Mutating a nanobody against AcnR

The target was AcnR, an HTH-type transcriptional repressor from Microbacteriaceae.

Target sequence: MSTGSGYAPGRARQQQILAEATRAFGRAGFDGVSVQEIAEACGISRQGLLHHFKSKEDLLMALLRQRDEADQELFQGVLRESGSPFRAIVAVVRANAAAPGITAMFTQLAAEAIRPEHPAHDFFHDVYTRIHHDLRATLAQMQREGTLVTTADPEKLASGLIALRDGLALQFFLRSPTQNADEMTDTLETMFSLLIA

Starting nanobody, numbered sequentially along its chain: QLQLVETGGGLVKPGGSLRLSCVVSGFIFSKGAAAWVRQAPGKELEWVSSINLKGGAIYYEDSVKGRFTISTDNAKNTLYLQMSSLKPEDTAVYYCARRENSGLDFGKPHWGQGTQVTVSS

Backbone model:
């Protein structure tokens, strides 16, 4: 019996395909997985998959957008509840570490996308520009209001927080896919605390 | 336990002056930051001015620049707001505010009962 979301079977199918793609790319990387393999895991034809996603590249871009939307939603929720952009960053990092295969692939893809001709270059450029702008604005407002007592330039502070996030995540993924993320997030919290002491 | 006591409010005619005081106890006064915030009737809290007690940086909301001056007297653990050229839109309850930093958590500030400033003809 179908358990899709009522009267939207196309959206339920798209979500199924994205879920299978996430698992496949997490296991074998982008180059190690074919559209045919994902379609088979979904119980549909290659043509059925291509009806929803016109290429493996389009499927990858859909996954990137889905992750960015989820990260931003989690970040904003934690920021609203705690008043702390630092807690919000740690929460997103912890959530991403719970899916280490796909998160490691996205980390590698960001590095490859440094080349301007890479198909994901504009995506990562825009994400990093937005994240830096929003974080800088939040930190500057906290300094003006007396919430944040550090005198560091908020532009440089935002860059440093992003660098710590990215660098510690990279170190985590290089050590072992089976390691618990607690050491990484504990280190991140410690470094953030020192920066704003 | 944090204690913040604001004084110096009152009724004043437009163009007049008042000096608000905030005596702070229960914290190390010379560290962190302190702020004045205000709430006009039916309005949300509005940040007015702050001072970083470590580095001395001072910030003002645009509408009060040149009219208000924030300062401190560390020997008396007192924060001041000197208000000049007062306008009817400055009518509000004024609060002195500080935060207890708790690592990465930035909760609500601590403030006192407030002091009423009323500017009217």
């Amino acid at each position: 019996m179908s358990t899709g979301s009522g009267y939207a079977p196309g959206r339920a199918r798209q979500q199924q395909i994205l879920a299978e793609a996430t698992r496949a790319f997490g296991r074998a990387g982008f180059d190690g997985v074919s559209v045919q393999e994902i379609a088979e895991a979904c119980g549909i034809s290659r043509q059925g998959l291509l009806h929803h996603f016109k290429s493996k590249e389009d499927l990858l871009m859909a996954l990137l957008r889905q992750r960015d939307e989820a990260d931003q939603e989690l970040f904003q929720g934690v920021l609203r509840e705690s008043g702390s952009p630092f807690r919000a960053i740690v929460a997103v990092v912890r959530a991403n570490a719970a899916a280490p295969g796909i998160t490691a692939m996205f980390t590698q893809l960001a590095a490859e996308a440094i080349r301007p001709e890479h198909p994901a270059h504009d995506f990562f450029h825009d994400v990093y520009t937005r994240i830096h702008h929003d974080l800088r604005a939040t930190l500057a407002q906290m300094q003006r209001e007396g919430t944040l007592v550090t005198t560091a330039d908020p532009e440089k502070l935002a860059s440093g927080l992003i660098a710590l996030r990215d660098g510690l995540a990279l170190q985590f993924f290089l050590r072992s896919p089976t390691q618990n993320a607690d050491e990484m997030t504990d280190t991140l919290e410690t470094m953030f605390s020192l920066l704003i002491a | 336990q944090l204690q913040l006591v604001e004084t110096g409010g009152g009724l004043v005619k437009p163009g007049g002056s008042l000096r608000l005081s905030c005596v702070v106890s229960g914290f190390i006064f010379s560290k962190g930051a302190a702020a004045w915030v205000r709430q006009a009737p039916g309005k949300e809290l509005e940040w007015v001015s702050s001072i970083n007690l470590k580095g001395g940086a001072i910030y003002y909301e645009d509408s009060v620049k040149g009219r208000f001056t924030i300062s401190t007297d560390n020997a008396k653990n007192t924060l001041y707001l000197q208000m000049s050229s007062l306008k009817p839109e400055d009518t509000a309850v004024y609060y002195c505010a500080r935060r207890e930093n708790s690592g990465l958590d930035f909760g609500k500030p601590h403030w006192g009962q407030g002091t009423q400033v009323t500017v009217s003809s």

All structures and outcomes here were computed, so the effects on binding are predictions that have not been measured experimentally.

The first variant, Ala33His+Tyr59Glu, scored far below the starting design. The nanobody's Ala33, in CDR1, had rested against the target's Gly146, and Tyr59, in CDR2, against the target's Arg144. With both replaced, no reliable binding arrangement emerged. Histidine may have been too bulky so close to the target backbone, or glutamate a poor substitute for an aromatic ring, but the effects could not be separated. Both mutations were dropped.

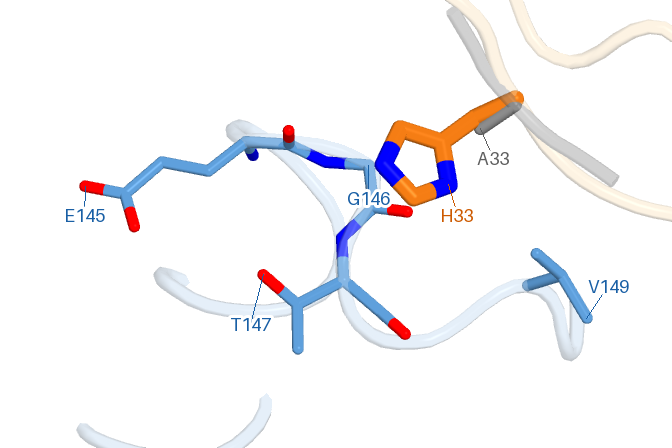
Ala33His is overlaid on the earlier pose, with the old side chain in gray, the new one in orange and target residues Glu145, Gly146, Thr147 and Val149 in blue. Here and below, any dashes link polar atoms that lie close in one sampled model; the text follows the consensus of the predictions, so the two can differ.

Pro109Trp, in CDR3, was computed to be favorable and became the best design so far. Proline had made no lasting contact, whereas tryptophan lay against the target's Glu145. The pose also shifted. The nanobody's Ser50 gained a hydrogen bond to the backbone of target Gly146, and its Asn52 traded the backbone of target Val149 for that of Gly146 and Thr147. Some packing by the nanobody's Arg99 and Phe106 was lost. The benefit may have come from this reseating as well as from the ring itself.

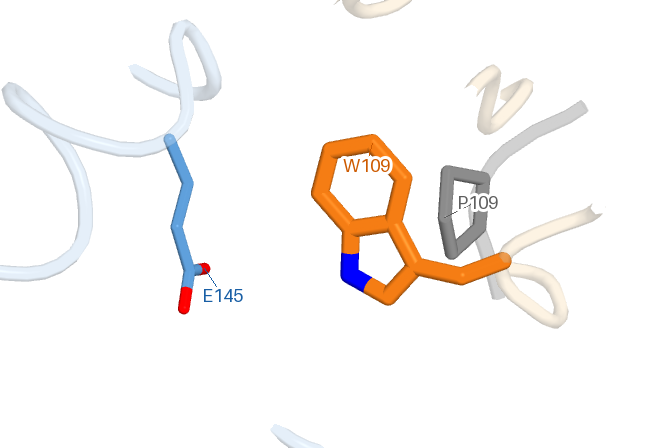
Pro109Trp is shown beside the target's Glu145.

Next came Asn101Ile, also in CDR3, which scored above the best design so far and was carried forward with Trp109. Asparagine had only grazed the target's Thr147, while isoleucine packed against it, plausibly because a branched hydrocarbon suits threonine's methyl group. The nanobody's Phe106 regained contact with target Phe86, although Asn52 let go of target Leu148, and Lys54 of target Ala197.

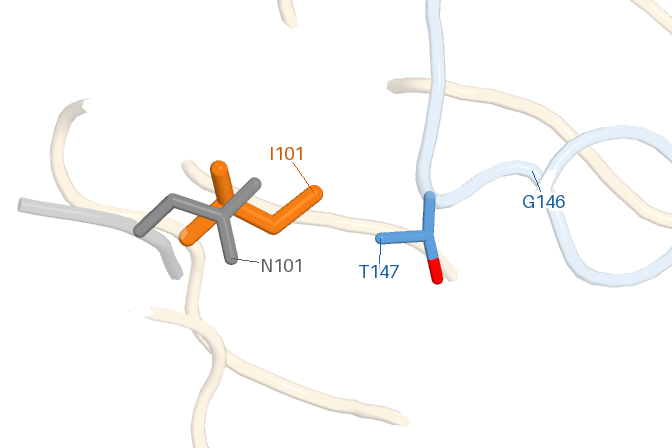
Asn101Ile is shown with the target's Gly146 and Thr147.

Ser50Asp+Asp105Tyr was computed to be strongly unfavorable. In CDR2, Ser50 had hydrogen-bonded to the target backbone at Arg144 and Gly146, and in CDR3, Asp105 had formed a salt bridge with the target's Arg87. The variant could not be placed with confidence. Charged aspartate cannot donate a hydrogen bond as serine can, and tyrosine has no charge to offer arginine, so either mutation could have been responsible.

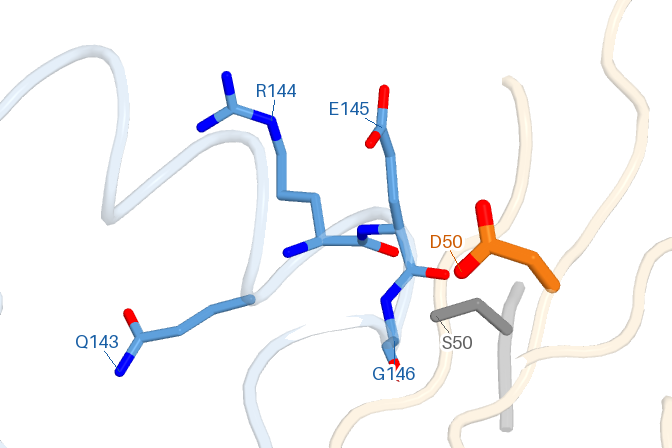
Ser50Asp appears with target residues Gln143 through Gly146.

Ser50Tyr, tried alone, scored far below the best design so far. Serine had nestled against the target's Glu145 while bonding to the backbone on either side, and with tyrosine the modeling found no convincing complex. Both side chains carry a hydroxyl, but tyrosine holds it at the far end of a large ring, for which there was probably no room.

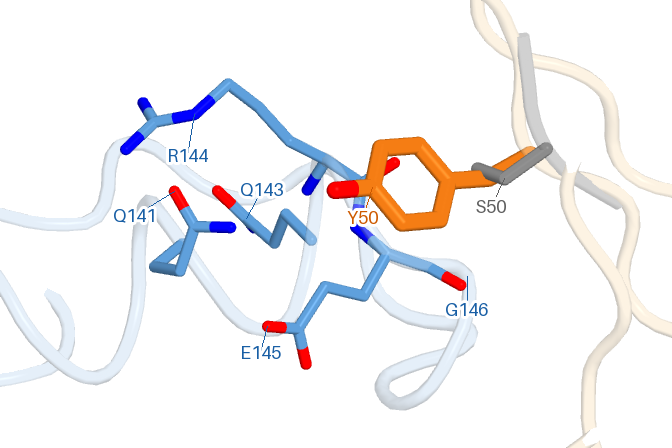
Ser50Tyr is overlaid on the earlier pose near the target's Arg144, Glu145 and Gly146.

With Asp105Glu, the nanobody scored about level with the best design so far, and aspartate stayed. Either residue formed the salt bridge with the target's Arg87. This suggested that the exact reach of the acid mattered little, perhaps because a long, flexible arginine can adjust to an extra methylene group.

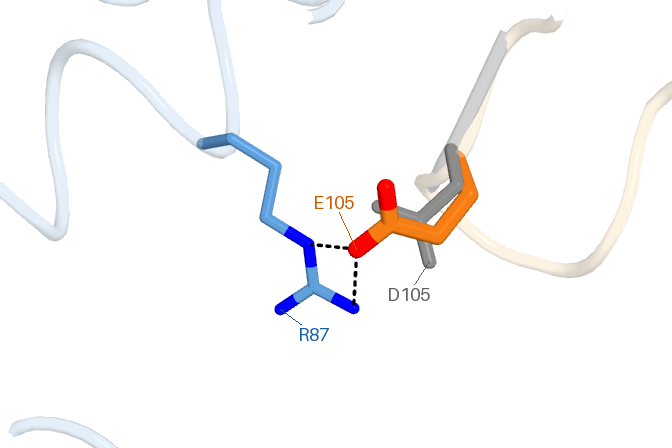
Asp105Glu is shown with the target's Arg87.

The pair Ala57Thr+Trp109Phe was computed to be favorable and joined Ile101 in the best design so far. In CDR2, Ala57 had simply touched the target's Val149. Threonine kept that contact and added a hydrogen bond to the valine's backbone, a role suited to a side chain with both a methyl and a hydroxyl. Phe109 lay against target Glu145 as tryptophan had, so a smaller ring seemed sufficient. Neither mutation was tested alone, leaving the credit undecided.

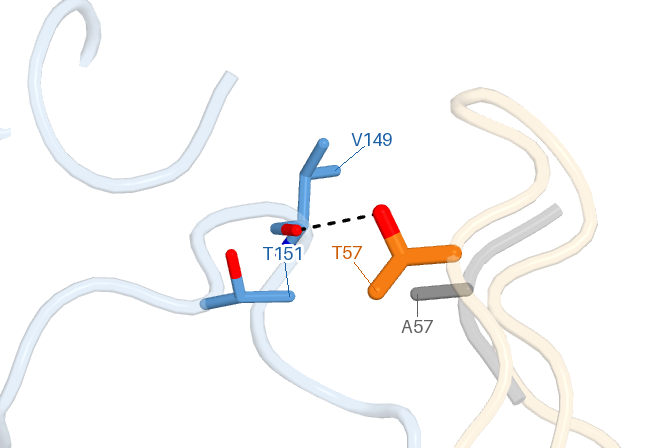
Ala57Thr appears beside the target's Val149 and Thr151.

Arg99Gln+Phe106Tyr, both in CDR3, scored far below that design. Arg99 had made a salt bridge with the target's Glu145 and a hydrogen bond with its Thr147. Phe106 had sat in a largely nonpolar patch formed by target Ser84, Phe86, Met142, Thr147 and Ile196. No trustworthy pose remained. Glutamine removed a charge, and tyrosine may have pushed a hydroxyl into greasy surroundings, but their separate costs were unknown.

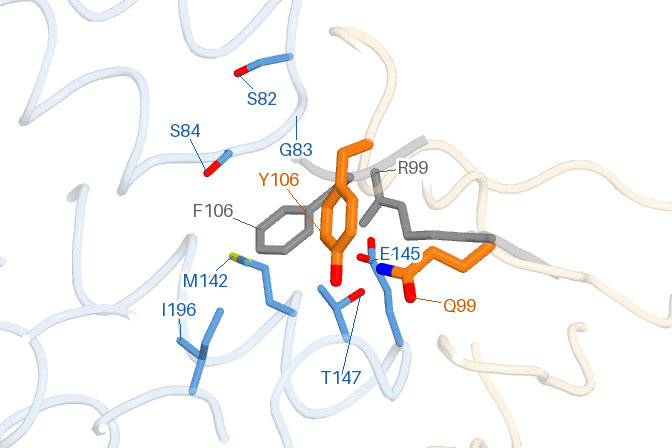
Arg99Gln+Phe106Tyr is overlaid on the earlier pose among target residues including Ser84, Met142, Glu145, Thr147 and Ile196.

Back in CDR1, Ala33Val was computed to be unfavorable and was set aside. Valine touched the target's Gly146 just as alanine had. Elsewhere, however, the nanobody's Asn52 lost its hydrogen bond to the backbone of target Thr147, and Leu104 lost contact with target Ile196, while Lys54 picked up target Ala197. The extra methyl groups may have wedged the surfaces apart enough to disturb other contacts.

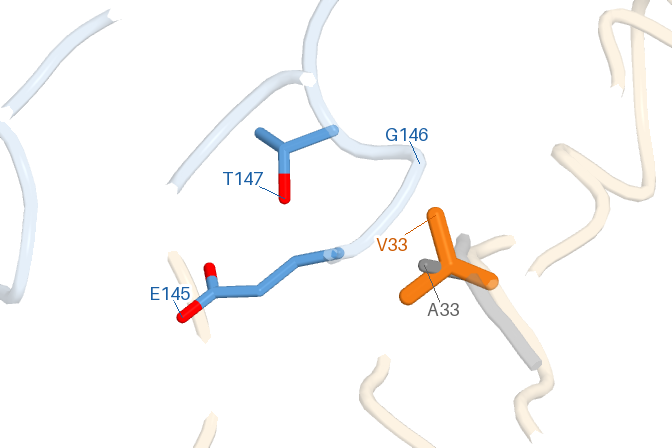
Ala33Val is shown with the target's Glu145, Gly146 and Thr147.

The CDR2 mutation Asn52Asp scored far below the best design so far. Aspartate still leaned on the target's Val149, but asparagine's hydrogen bonds to the target backbone at Gly146 and Thr147 were gone. The nanobody's Thr57 also lost its hold on target Val149, and Arg99 its hydrogen bond to target Thr147. A new backbone hydrogen bond between nanobody Gly107 and target Ser82 did not compensate. Since the two side chains are nearly the same shape, the likely cause was replacing an amide donor with a negative charge near backbone carbonyls.

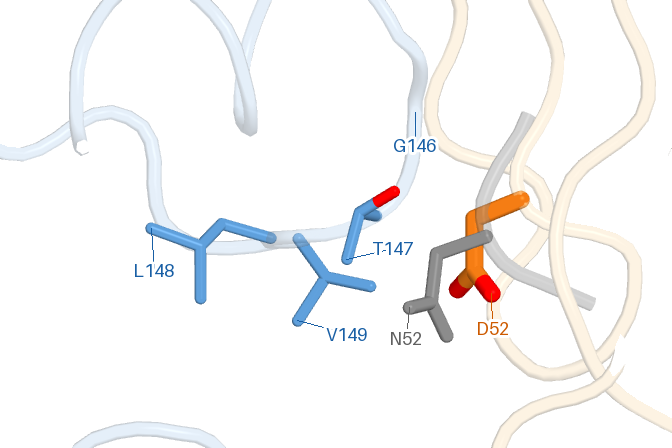
Asn52Asp appears alongside target residues Gly146 through Val149.

Phe106Lys+Lys108Asp, in CDR3, was computed to be highly unfavorable. Phe106 had occupied the patch around the target's Phe86 and Met142, whereas Lys108 had only brushed the target's Arg80. The variant had no dependable pose. Putting a charge in the nonpolar patch seemed the likelier problem, though the charge reversal at 108 could have contributed.

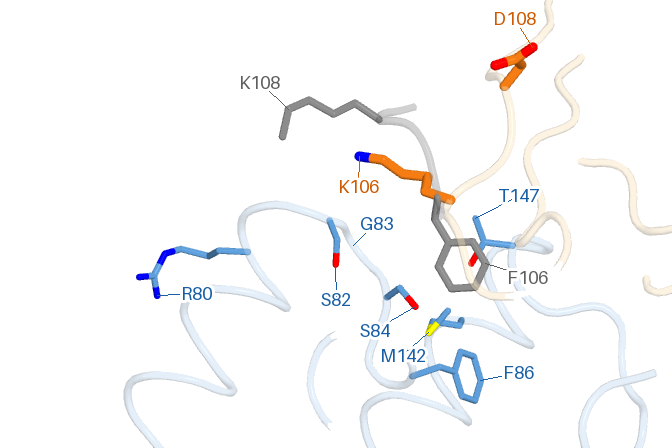
Phe106Lys+Lys108Asp is shown with target residues including Arg80, Ser84, Phe86 and Met142.

Ser50Thr+Asp105Glu scored far below the best design so far. Serine's bonds to the target backbone and aspartate's bridge to target Arg87 gave way to a complex too uncertain to interpret. Because Asp105Glu alone had been neutral in an earlier design, suspicion fell on Ser50Thr. Threonine keeps the hydroxyl, so even one added methyl group may have been too much here.

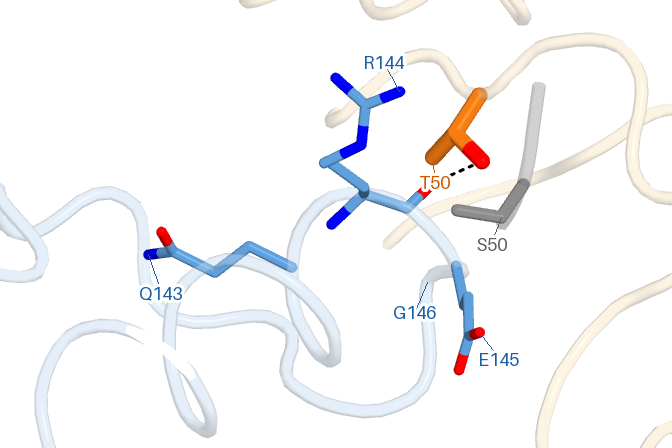
Ser50Thr is shown near target residues Gln143 through Gly146.

At the same positions, Ser50Tyr+Asp105Met was computed to be strongly unfavorable, and again no clear binding mode appeared. Methionine could not replace the salt bridge with the target's Arg87. Yet tyrosine in place of the backbone-bonding serine had already been very costly alone, so this variant said little about position 105.

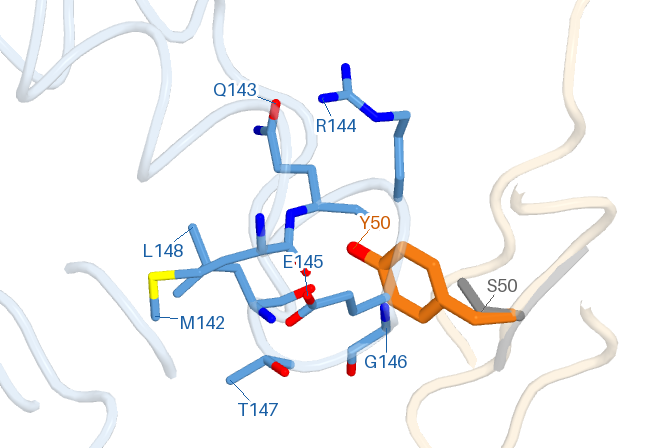
Ser50Tyr is overlaid on the earlier pose beside target residues Met142 through Leu148.

The single mutation Phe106Arg scored far below the best design so far. Phenylalanine had fitted against the target's Phe86, Met142 and Ile196, and with arginine the nanobody could not be positioned reliably. Here the effect belonged to position 106 alone. A charged group is costly to strip of water, and this patch presumably offered little in return.

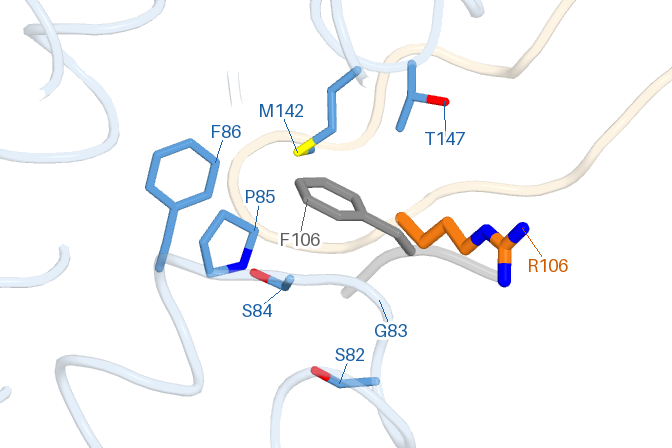
Phe106Arg appears among target residues including Ser84, Phe86, Met142 and Thr147.

Thr57Ala+Ile101Asn, which restored two starting residues, was computed to be unfavorable. Alanine still touched the target's Val149 but lacked the hydrogen bond to its backbone. Asparagine gave up the packing on target Thr147 and only skimmed target Ile196. Contacts gained by the nanobody's Asn52 with target Leu148 and Lys54 with target Ala197 did not make up the difference. This supported keeping Thr57 and Ile101, without showing which mattered more.

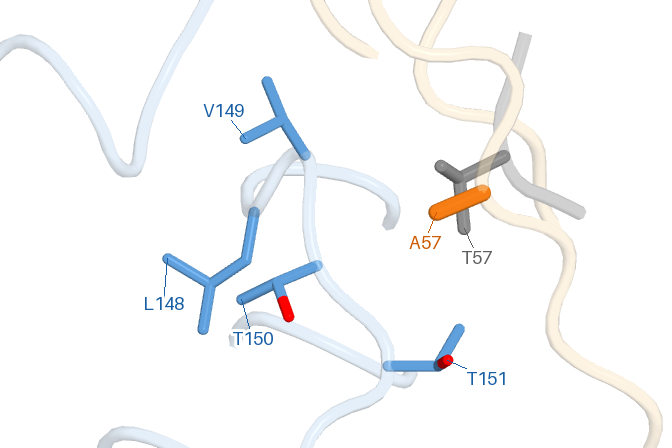
Thr57Ala is shown with target residues Leu148 through Thr151.

The best design overall therefore carried Ala57Thr+Asn101Ile+Pro109Phe. It scored far above the starting nanobody, and its interface was predicted with moderate confidence.

Final sequence: QLQLVETGGGLVKPGGSLRLSCVVSGFIFSKGAAAWVRQAPGKELEWVSSINLKGGTIYYEDSVKGRFTISTDNAKNTLYLQMSSLKPEDTAVYYCARREISGLDFGKFHWGQGTQVTVSS

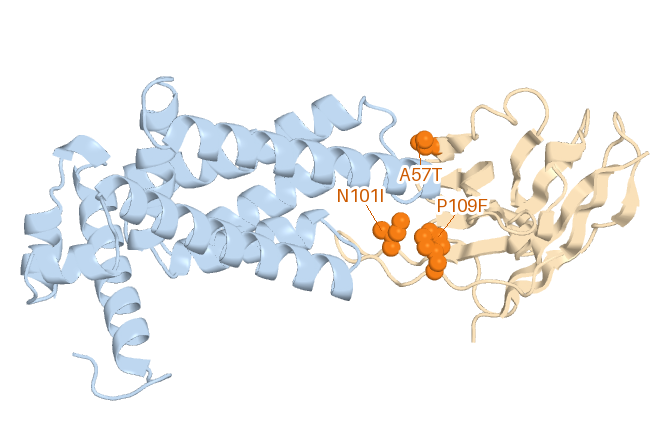
The final complex is shown with the target in pale blue, the nanobody in pale orange and the side chains of Ala57Thr+Asn101Ile+Pro109Phe as orange spheres.

So what did this target want from a binder? Along its stretch from Arg144 to Val149, the predictions favored a close fit with hydrogen bonds to the backbone. On the nanobody, that meant a small serine at 50, a neutral amide at 52 and probably threonine at 57, with alanine at 33. They also favored isoleucine at 101 against target Thr147 and an aromatic ring at 109 against target Glu145. At the patch around the target's Phe86 and Ile196, they favored phenylalanine at nanobody position 106, accompanied by Leu104, which was never varied.

Salt bridges completed the modeled interface, from nanobody Arg99 to target Glu145 and from either acid at 105 to target Arg87, although neither charge was ever removed on its own. The predictions argued against extra bulk at nanobody positions 33 and 50, a negative charge at 52 and a positive charge at 106.